# Mutating an antibody Fv against a PadR family regulator

The target was a PadR family transcriptional regulator from Actinomycetes.

Target sequence: MASIRLTRPTLEVLQVLLASTDDDPAWGLRICEEAALGSGTVYPILDRLTERGWIASQEEVVPHPGRPARRFYTLTGTGRKLAEEAVRSRLGQRGTPSPALGADA

Starting Fv, numbered sequentially along each chain: VH: QVQLVQSGAEVKKPGASVKVSCKASGYTFTSYSIHWVRQAPGQGLEWMGYIVIRSGKSKYHQNFKDRVTMTRDTSISTAYMELSRLRSDDTAVYYCARIRKDDRYDDFFQYWGQGTTVTVSS VL: DIVMSQSPSSLSASVGDRVTITCKSSQSAYLSYDGGNYLAWYQQKPGKSPKLLIYWVSNLQSGVPDRFSGSGSGTDFTLTISSLQPEDFATYYCQQGGLIKTFGQGTKLEIK

Computed backbone of the complex, before any changes:
Amino acid sequence: MASIRLTRPTLEVLQVLLASTDDDPAWGLRICEEAALGSGTVYPILDRLTERGWIASQEEVVPHPGRPARRFYTLTGTGRKLAEEAVRSRLGQRGTPSPALGADA
Amino acid sequence: QVQLVQSGAEVKKPGASVKVSCKASGYTFTSYSIHWVRQAPGQGLEWMGYIVIRSGKSKYHQNFKDRVTMTRDTSISTAYMELSRLRSDDTAVYYCARIRKDDRYDDFFQYWGQGTTVTVSS
Amino acid sequence: DIVMSQSPSSLSASVGDRVTITCKSSQSAYLSYDGGNYLAWYQQKPGKSPKLLIYWVSNLQSGVPDRFSGSGSGTDFTLTISSLQPEDFATYYCQQGGLIKTFGQGTKLEIK
């Protein structure tokens, strides 16, 4: 039994998260835009990744005047390792069904 | 300074295709998406979609998704919009646009190309 | 899709007048992503590309005179020009952000 289904949209979200840094953090609309996916697809993925401990989130402490406080998403240490493996596995597979990545402890 | 310079005017017949180019300069081309917006004569602005330059992924407004293709060539810092199966109501000025200067997290278009007039006449 | 309705569609005014243009969206601009009201205002003169005036409802873009101001939240937004100048006669568009960008139909501001 896989702990997270590695659908193509999930892999796209993971790639955006892997590319983010503390100086260029990932947040909701940015993830949607970079992955070219709708919010109805991305936010359920973020919820599942959060539930399974792959990512954590925190709200921006001092929002800029005139724009909303943002919620930043970061890979946990475990989540980064799993995300890197998932993306590496995708690169090694063409035309095959998405593999399940089982990492539940 | 950021510039978006578009290809010249086009005259097409119904059923043909048109490919408009948008050459970017003054910034790191792969760091920003390019959006396309059109404006029919005497009408308002109509957003068509965007391309993520780094990945080449694109998303299209539902009104165009069957006829539009957005691409880019990073070696010459150029984005393209191709519209196929042209109709007379596709006559418009086509703009490329980019979001605000260094705030990649904005959704608002600070930079616009000069526009490309496409005329579709029978 | 979200519909953005501007009011009025056109308007005649004199230099020195105070002008208010409204924009109403069919769904809250605050709706879905990370909060905030994703709304901008643009000015367009004939034969020219649109020019960004206001972003995030009320922030003036660099180089825009302070006679322009924006306000509103949720579904209702307003652009105000406190004292019209000759260069302000143009068409004005609101735009809602998010993944699908939607423009209002425009408000043409003409000299009286």
């Amino acid at each position: 039994m896989a702990s997270i289904r590695l659908t193509r949209p999930t892999l796209e979200v993971l790639q955006v998260l892997l590319a983010s840094t503390d100086d260029d953090p990932a947040w909701g609309l940015r993830i949607c835009e970079e992955a070219a996916l709708g919010s109805g697809t991305v936010y359920p993925i973020l919820d599942r990744l959060t539930e399974r401990g792959w990512i954590a989130s925190q709200e921006e402490v001092v929002p800029h005047p005139g724009r909303p406080a943002r919620r930043f998403y970061t890979l946990t240490g475990t989540g980064r390792k799993l995300a890197e493996e998932a993306v590496r596995s995708r690169l090694g597979q063409r035309g095959t069904p998405s593999p399940a990545l089982g990492a539940d402890a | 300074q950021v510039q978006l310079v578009q290809s010249g005017a086009e005259v097409k017949k119904p059923g043909a295709s048109v490919k408009v180019s948008c050459k970017a300069s003054g910034y790191t081309f792969t760091s920003y998406s390019i959006h396309w917006v059109r404006q029919a004569p005497g009408q308002g602005l109509e957003w068509m979609g965007y391309i993520v330059i780094r990945s080449g992924k694109s998303k299209y407004h539902q009104n165009f998704k069957d006829r539009v293709t957005m691409t880019r060539d990073t070696s010459i810092s150029t984005a393209y919009m191709e519209l196929s199966r042209l109709r007379s109501d596709d006559t418009a000025v086509y703009y490329c646009a980019r979001i605000r200067k260094d705030d990649r997290y904005d959704d608002f278009f600070q930079y616009w190309g000069q526009g490309t007039t496409v005329t579709v006449s029978s | 899709d979200i519909v953005m309705s501007q009011s009025p569609s056109s308007l005649s005014a004199s230099v020195g007048d105070r002008v208010t243009i409204t924009c109403k969206s069919s769904q809250s601009a605050y709706l879905s992503y990370d909060g905030g009201n994703y709304l901008a205002w643009y000015q367009q003169k004939p034969g020219k590309s649109p020019k960004l005036l206001i972003y995030w409802v009320s922030n003036l873009q660099s180089g825009v005179p302070d006679r322009f101001s924006g306000s509103g939240s949720g579904t209702d937004f307003t652009l105000t020009i406190s004292s019209l100048q000759p260069e302000d006669f143009a068409t004005y568009y609101c735009q809602q952000g998010g993944l699908i960008k939607t423009f209002g139909q425009g408000t043409k501001l003409e000299i009286k």

All structures and binding outcomes here were predicted by computation, not measured.

Step 1. When light-chain G36R and L99I were put into the binder, predicted affinity fell, so the starting Fv remained the working design. Light-chain R36 lay against target P68 and R70, bringing like charges together, while light-chain I99 lost the leucine's contact with target G38. Light-chain D34 also came away from target W27 and G28. Repulsion may have contributed, but the mutations' effects could not be separated.

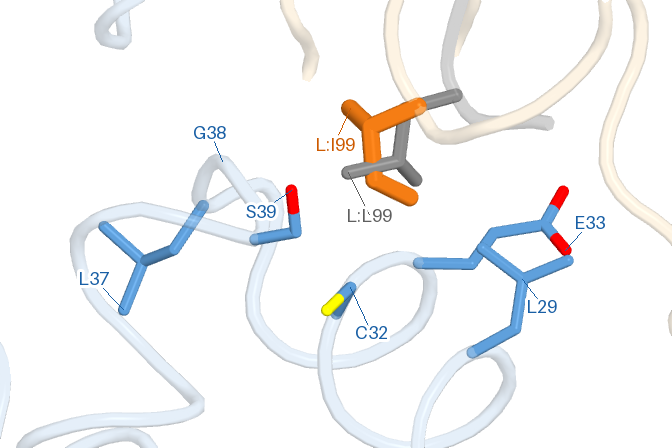
Light-chain L99I beside target L29, C32, E33 and G38, with the old side chain gray, the new one orange and target residues blue. In every panel, a dashed line is a polar contact in that particular model; the text counts only contacts that most of the models share.

Step 2. The variant with heavy-chain D107E and light-chain Y33R was predicted to be better able to bind, and became the working design. Light-chain R33 kept the tyrosine's contact with target Y43 and added a salt bridge to target D47. Heavy-chain E107 gave up the aspartate's contact with target L29 and sat near the similarly charged E33. The arginine, able both to pack and to pair with an acid, seemed the likelier contributor, though it was not tested alone.

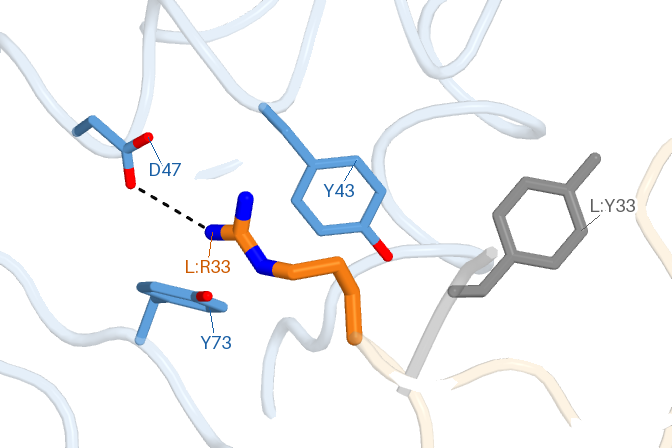
Light-chain Y33R with target Y43, D47 and Y73, the old binder laid onto the new pose.

Step 3. The thing to know about light-chain G35Y was that it weakened the modelled interaction, and it was dropped. The glycine had only grazed target P68, whereas the tyrosine rested on target L29. Meanwhile, light-chain D34 lost its packing against that leucine, and heavy-chain D103 left target H64. The ring apparently gained its contact at the expense of existing ones.

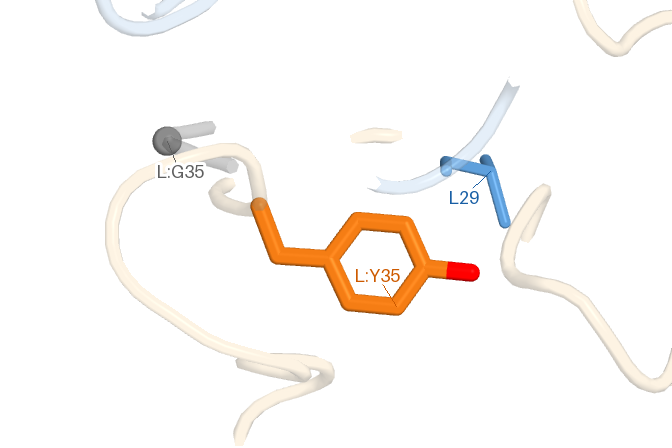
Light-chain G35Y beside target L29.

Step 4. Under light-chain L31I, predicted affinity held about steady, and the working design kept its leucine. That residue had packed against target L29, which isoleucine scarcely reached. Elsewhere, heavy-chain D103 traded its hydrogen bond to target H64 for a salt bridge with target R70, and heavy-chain Y105 gained a hydrogen bond to target E34, possibly offsetting the looser fit.

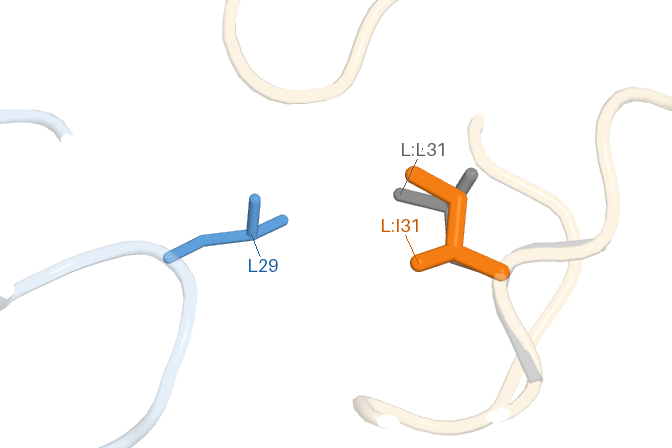
Light-chain L31I beside target L29.

Step 5. When light-chain R33L and G35D were introduced, computed affinity fell, and neither was kept. Leucine packed against target G28 and Y43 but could not replace the salt bridge to D47. The new aspartate, like the glycine, merely brushed target P68. Light-chain D34 also lost its hydrogen bond to target Y43, suggesting that nonpolar contact was a poor exchange for polar pairing here.

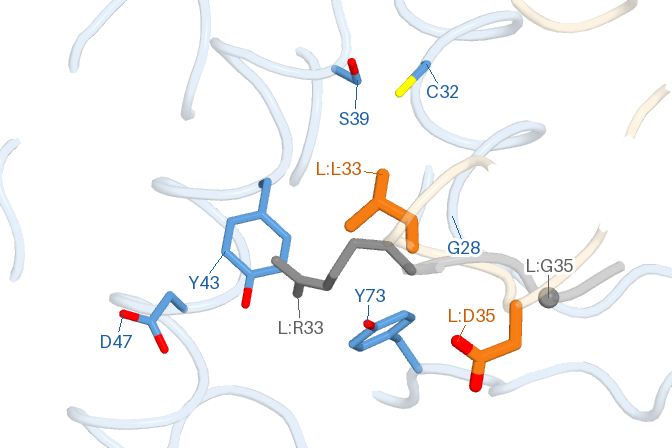
Light-chain R33L and G35D with target G28, Y43 and D47.

Step 6. The light-chain R33K and G35Y variant was expected to be less able to bind, and was set aside. Neither new side chain held a lasting contact, so the arginine's links to target Y43 and D47 vanished despite the conserved charge. A new salt bridge between light-chain K101 and target E33 evidently did not compensate. Since G35Y had been unfavorable alone, the lysine's share was uncertain.

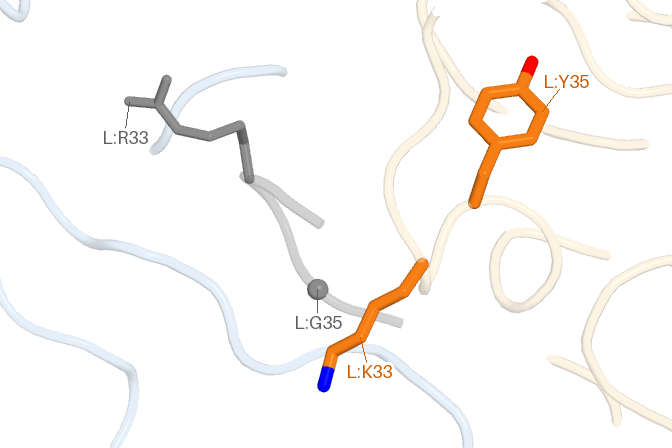
Light-chain R33K and G35Y, the old binder laid onto the new pose, with no target residue near enough to draw.

Step 7. The main point about light-chain L99Y was that it left the predicted interaction about as strong, and it was not adopted. Leucine had touched target C32 and E33, while tyrosine touched target L29 and C32, and light-chain K101 paired with target E33. This position seemed to have room for a ring without profiting from one.

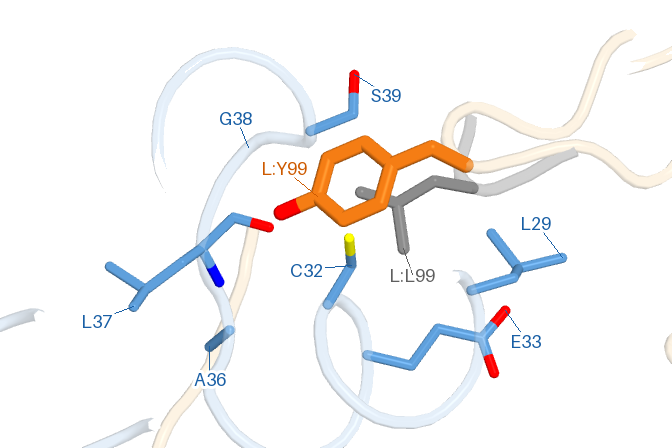
Light-chain L99Y beside target L29, C32 and E33.

Step 8. Under heavy-chain D103G and light-chain D34E, modelled affinity changed little, and the working design stood. Glycine gave up the hydrogen bond and packing with target H64. Glutamate preserved most of the light-chain aspartate's role, lying against target W27, G28 and L29 and hydrogen bonding to Y43 and the L29 backbone, though no longer to the G28 backbone. Either carboxylate appeared able to accept hydrogen bonds at this site.

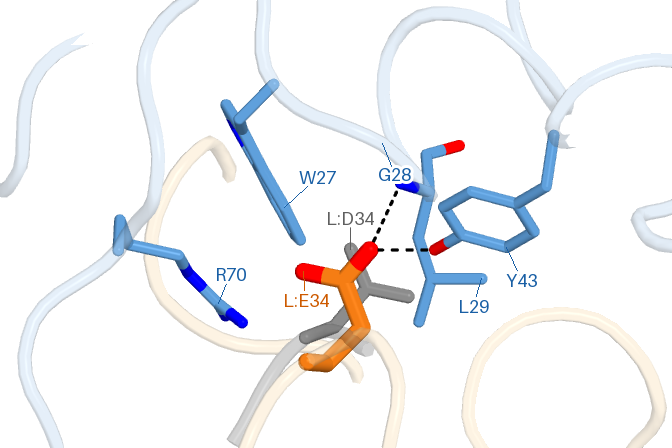
Light-chain D34E among target W27, G28, L29 and Y43.

Step 9. When light-chain G36A was put in, predicted affinity fell, and glycine was retained. Alanine made fuller contact with target P68, but light-chain D34 lost its packing and backbone hydrogen bond at target G28, as in step 1. Glycine allows backbone shapes that other residues resist, so even a methyl group may have shifted this loop, CDR-L1.

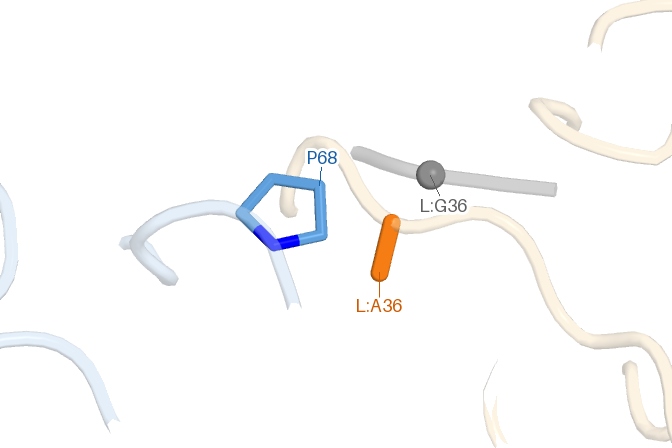
Light-chain G36A beside target P68.

Step 10. The variant with heavy-chain D103E and light-chain R33A was predicted to bind less well, and was discarded. Glutamate lost the aspartate's hold on target H64, while alanine hardly reached target Y43 and could not pair with D47. Light-chain D34 also lost packing against target G28 and L29. Removing the arginine plausibly loosened this region, although this step alone could not apportion the loss.

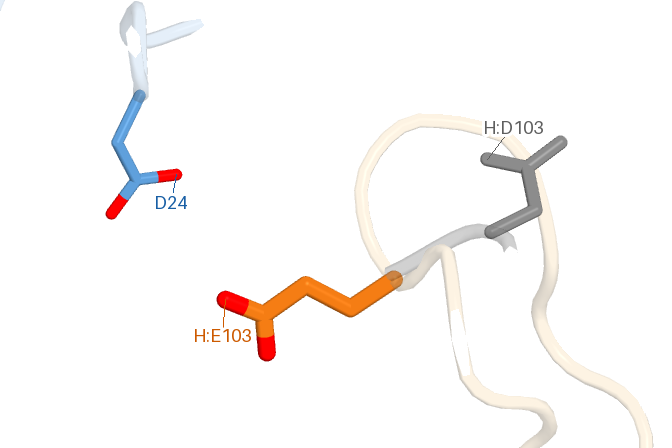
Heavy-chain D103E with target D24, the old binder laid onto the new pose.

Step 11. The notable effect of heavy-chain V52L and D103N was to weaken the computed interaction, and both were dropped. Leucine added target E33 to the valine's contact with target E34. Asparagine left target H64 and only skimmed D23. Because leaving that histidine had been tolerated in step 8, the larger leucine was a possible cause, but the contacts did not settle the matter.

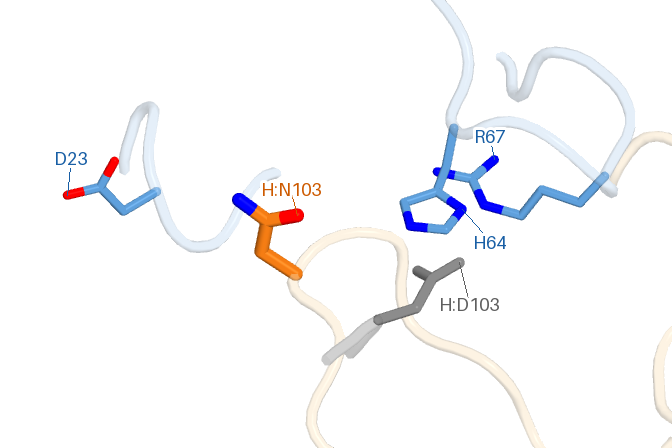
Heavy-chain D103N with target D23, H64 and R67.

Step 12. Under heavy-chain R100Q, expected affinity held roughly steady, and arginine stayed. Neither side chain engaged the target consistently, which probably explained the indifference. Heavy-chain D103 lost its hydrogen bond to target H64, again without evident cost.

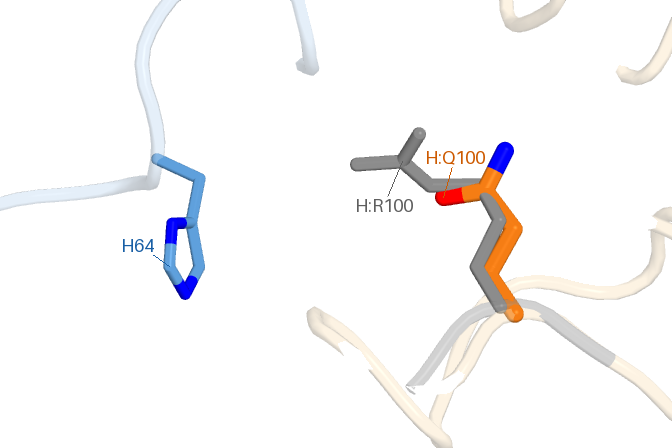
Heavy-chain R100Q with target H64.

Step 13. The thing to know about light-chain W56L was that it left predicted binding essentially alone, and it was not carried forward. Tryptophan had covered target R67 and P68, whereas leucine reached only R67. Either the large ring was dispensable, or new packing by heavy-chain E107 on target L29 and light-chain Y38 on target W27 made up for it.

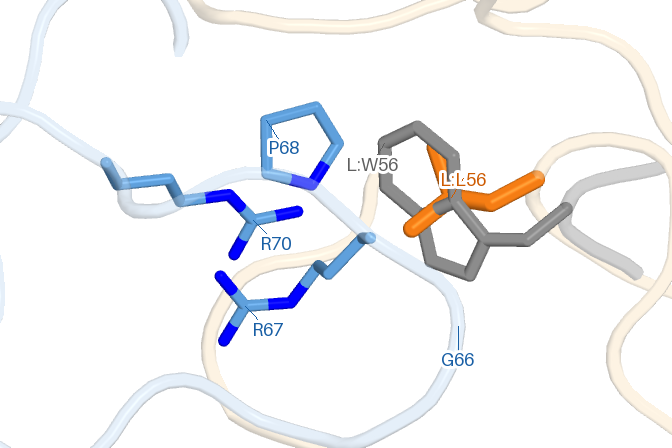
Light-chain W56L beside target R67 and P68.

Step 14. When light-chain R33L and D34M went into the binder, predicted affinity fell sharply, and the pair was rejected. Leucine lost the arginine's contacts with target Y43 and D47. Methionine still touched target L29 but made none of the aspartate's hydrogen bonds to target Y43 or the G28 and L29 backbone. R33L had accompanied a smaller decline in step 5, suggesting that removing the neighboring carboxylate deepened the loss.

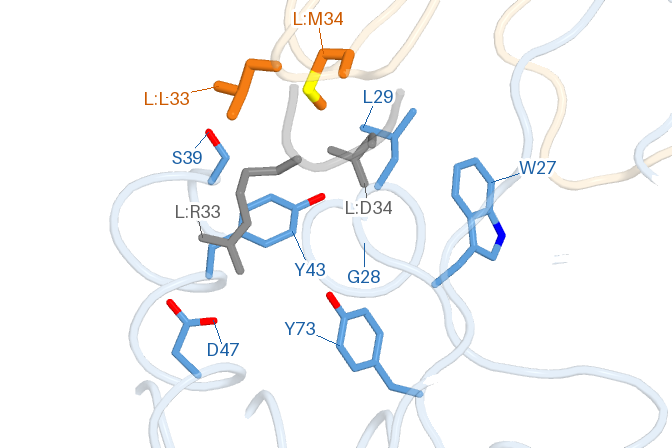
Light-chain R33L and D34M with target G28, L29, Y43 and D47.

Step 15. The variant with heavy-chain D103E and light-chain L31I was modelled as about equally able to bind, leaving the working design unchanged. This time glutamate stayed against target H64, exchanging the hydrogen bond for a salt bridge with target R67. Isoleucine again had little contact with target L29. As L31I had been neutral alone, D103E appeared tolerable too, pointing to light-chain R33A as the likelier liability in step 10.

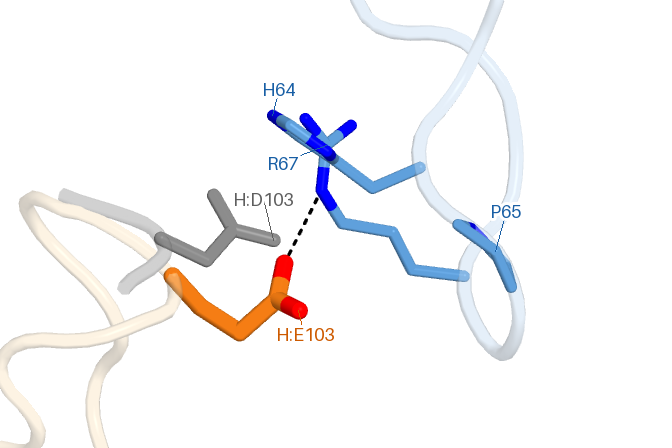
Heavy-chain D103E with target H64, P65 and R67.

Step 16. The main point about heavy-chain R104Y was that it strengthened the predicted interaction, and it entered the working design. The arginine had paired with target D24 in the starting Fv but by now had no stable partner. Tyrosine settled against target P25 and F72, whose nonpolar rings probably suited an aromatic side chain. Heavy-chain S31 gained a backbone hydrogen bond to target R30, and heavy-chain Y105 met target D24. The improvement came even though light-chain D34 lost its contact with target W27 and its hydrogen bond to target G28.

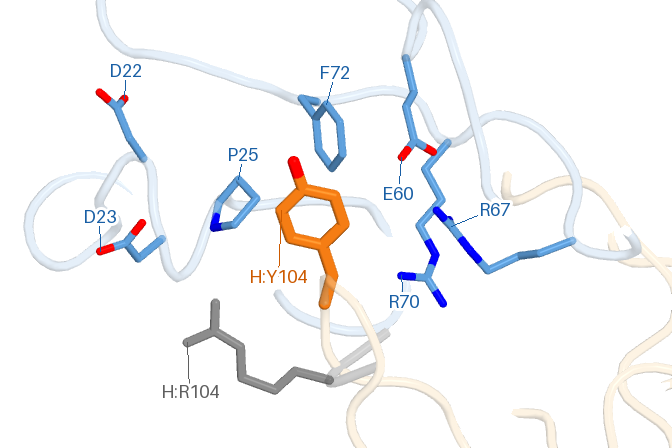
Heavy-chain R104Y with target P25, R70 and F72.

Step 17. Under light-chain G36A, now made in the updated working design, computed affinity went down, and glycine stayed. Alanine again pressed on target P68. Light-chain D34 lost its packing on target G28 and its hydrogen bond to the target L29 backbone, while light-chain L31 slipped off that same leucine. The repetition supported the idea that a side chain here displaced the loop.

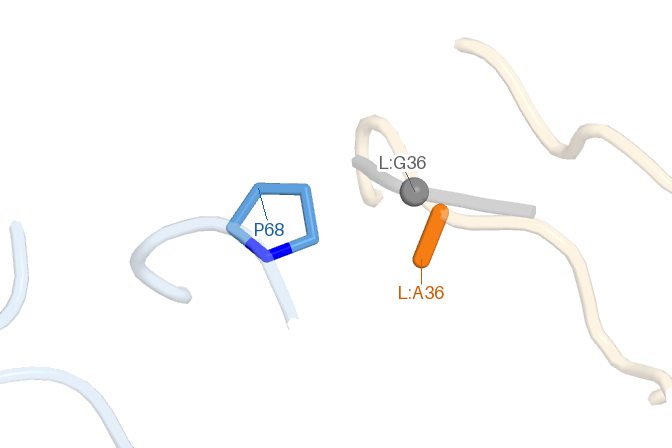
Light-chain G36A next to target P68.

The best design overall came from step 16 and carried heavy-chain R104Y and D107E with light-chain Y33R. It was predicted to bind far better than the starting Fv, and its interface was modelled with confidence.

Final design: VH: QVQLVQSGAEVKKPGASVKVSCKASGYTFTSYSIHWVRQAPGQGLEWMGYIVIRSGKSKYHQNFKDRVTMTRDTSISTAYMELSRLRSDDTAVYYCARIRKDDYYDEFFQYWGQGTTVTVSS VL: DIVMSQSPSSLSASVGDRVTITCKSSQSAYLSRDGGNYLAWYQQKPGKSPKLLIYWVSNLQSGVPDRFSGSGSGTDFTLTISSLQPEDFATYYCQQGGLIKTFGQGTKLEIK

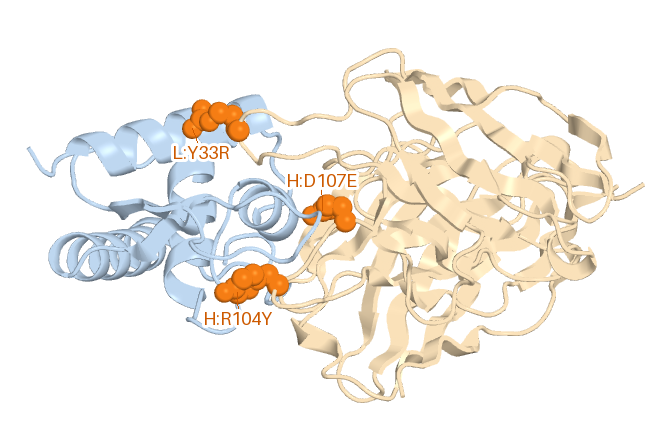
The final complex, with the target pale blue, the binder pale orange and side chains that differ from the start as orange spheres.

The predictions favored a polar grip from CDR-L1. At light-chain position 33 they preferred arginine, lying along target Y43 and pairing with D47, although every change there came with a second mutation. At light-chain position 34 they favored a carboxylate that hydrogen bonded to target Y43 and the L29 backbone. The clearest single gain came from an aromatic ring, tyrosine, at heavy-chain position 104, against target P25 and F72. Around these sites, heavy-chain Y50 bonded to target E33, heavy-chain K57 paired with target E12, and light-chain Y38 covered target W27 and L29, though none was varied.

The substitutions tried at light-chain positions 31 and 56 and heavy-chain position 100 were tolerated without predicted benefit, as was light-chain L99Y, and heavy-chain D103 appeared replaceable in some combinations. The predictions argued against nonpolar replacements for light-chain R33 and D34, and against adding side chains at light-chain G35 and G36, where any new packing came with the loss of contacts the loop already made.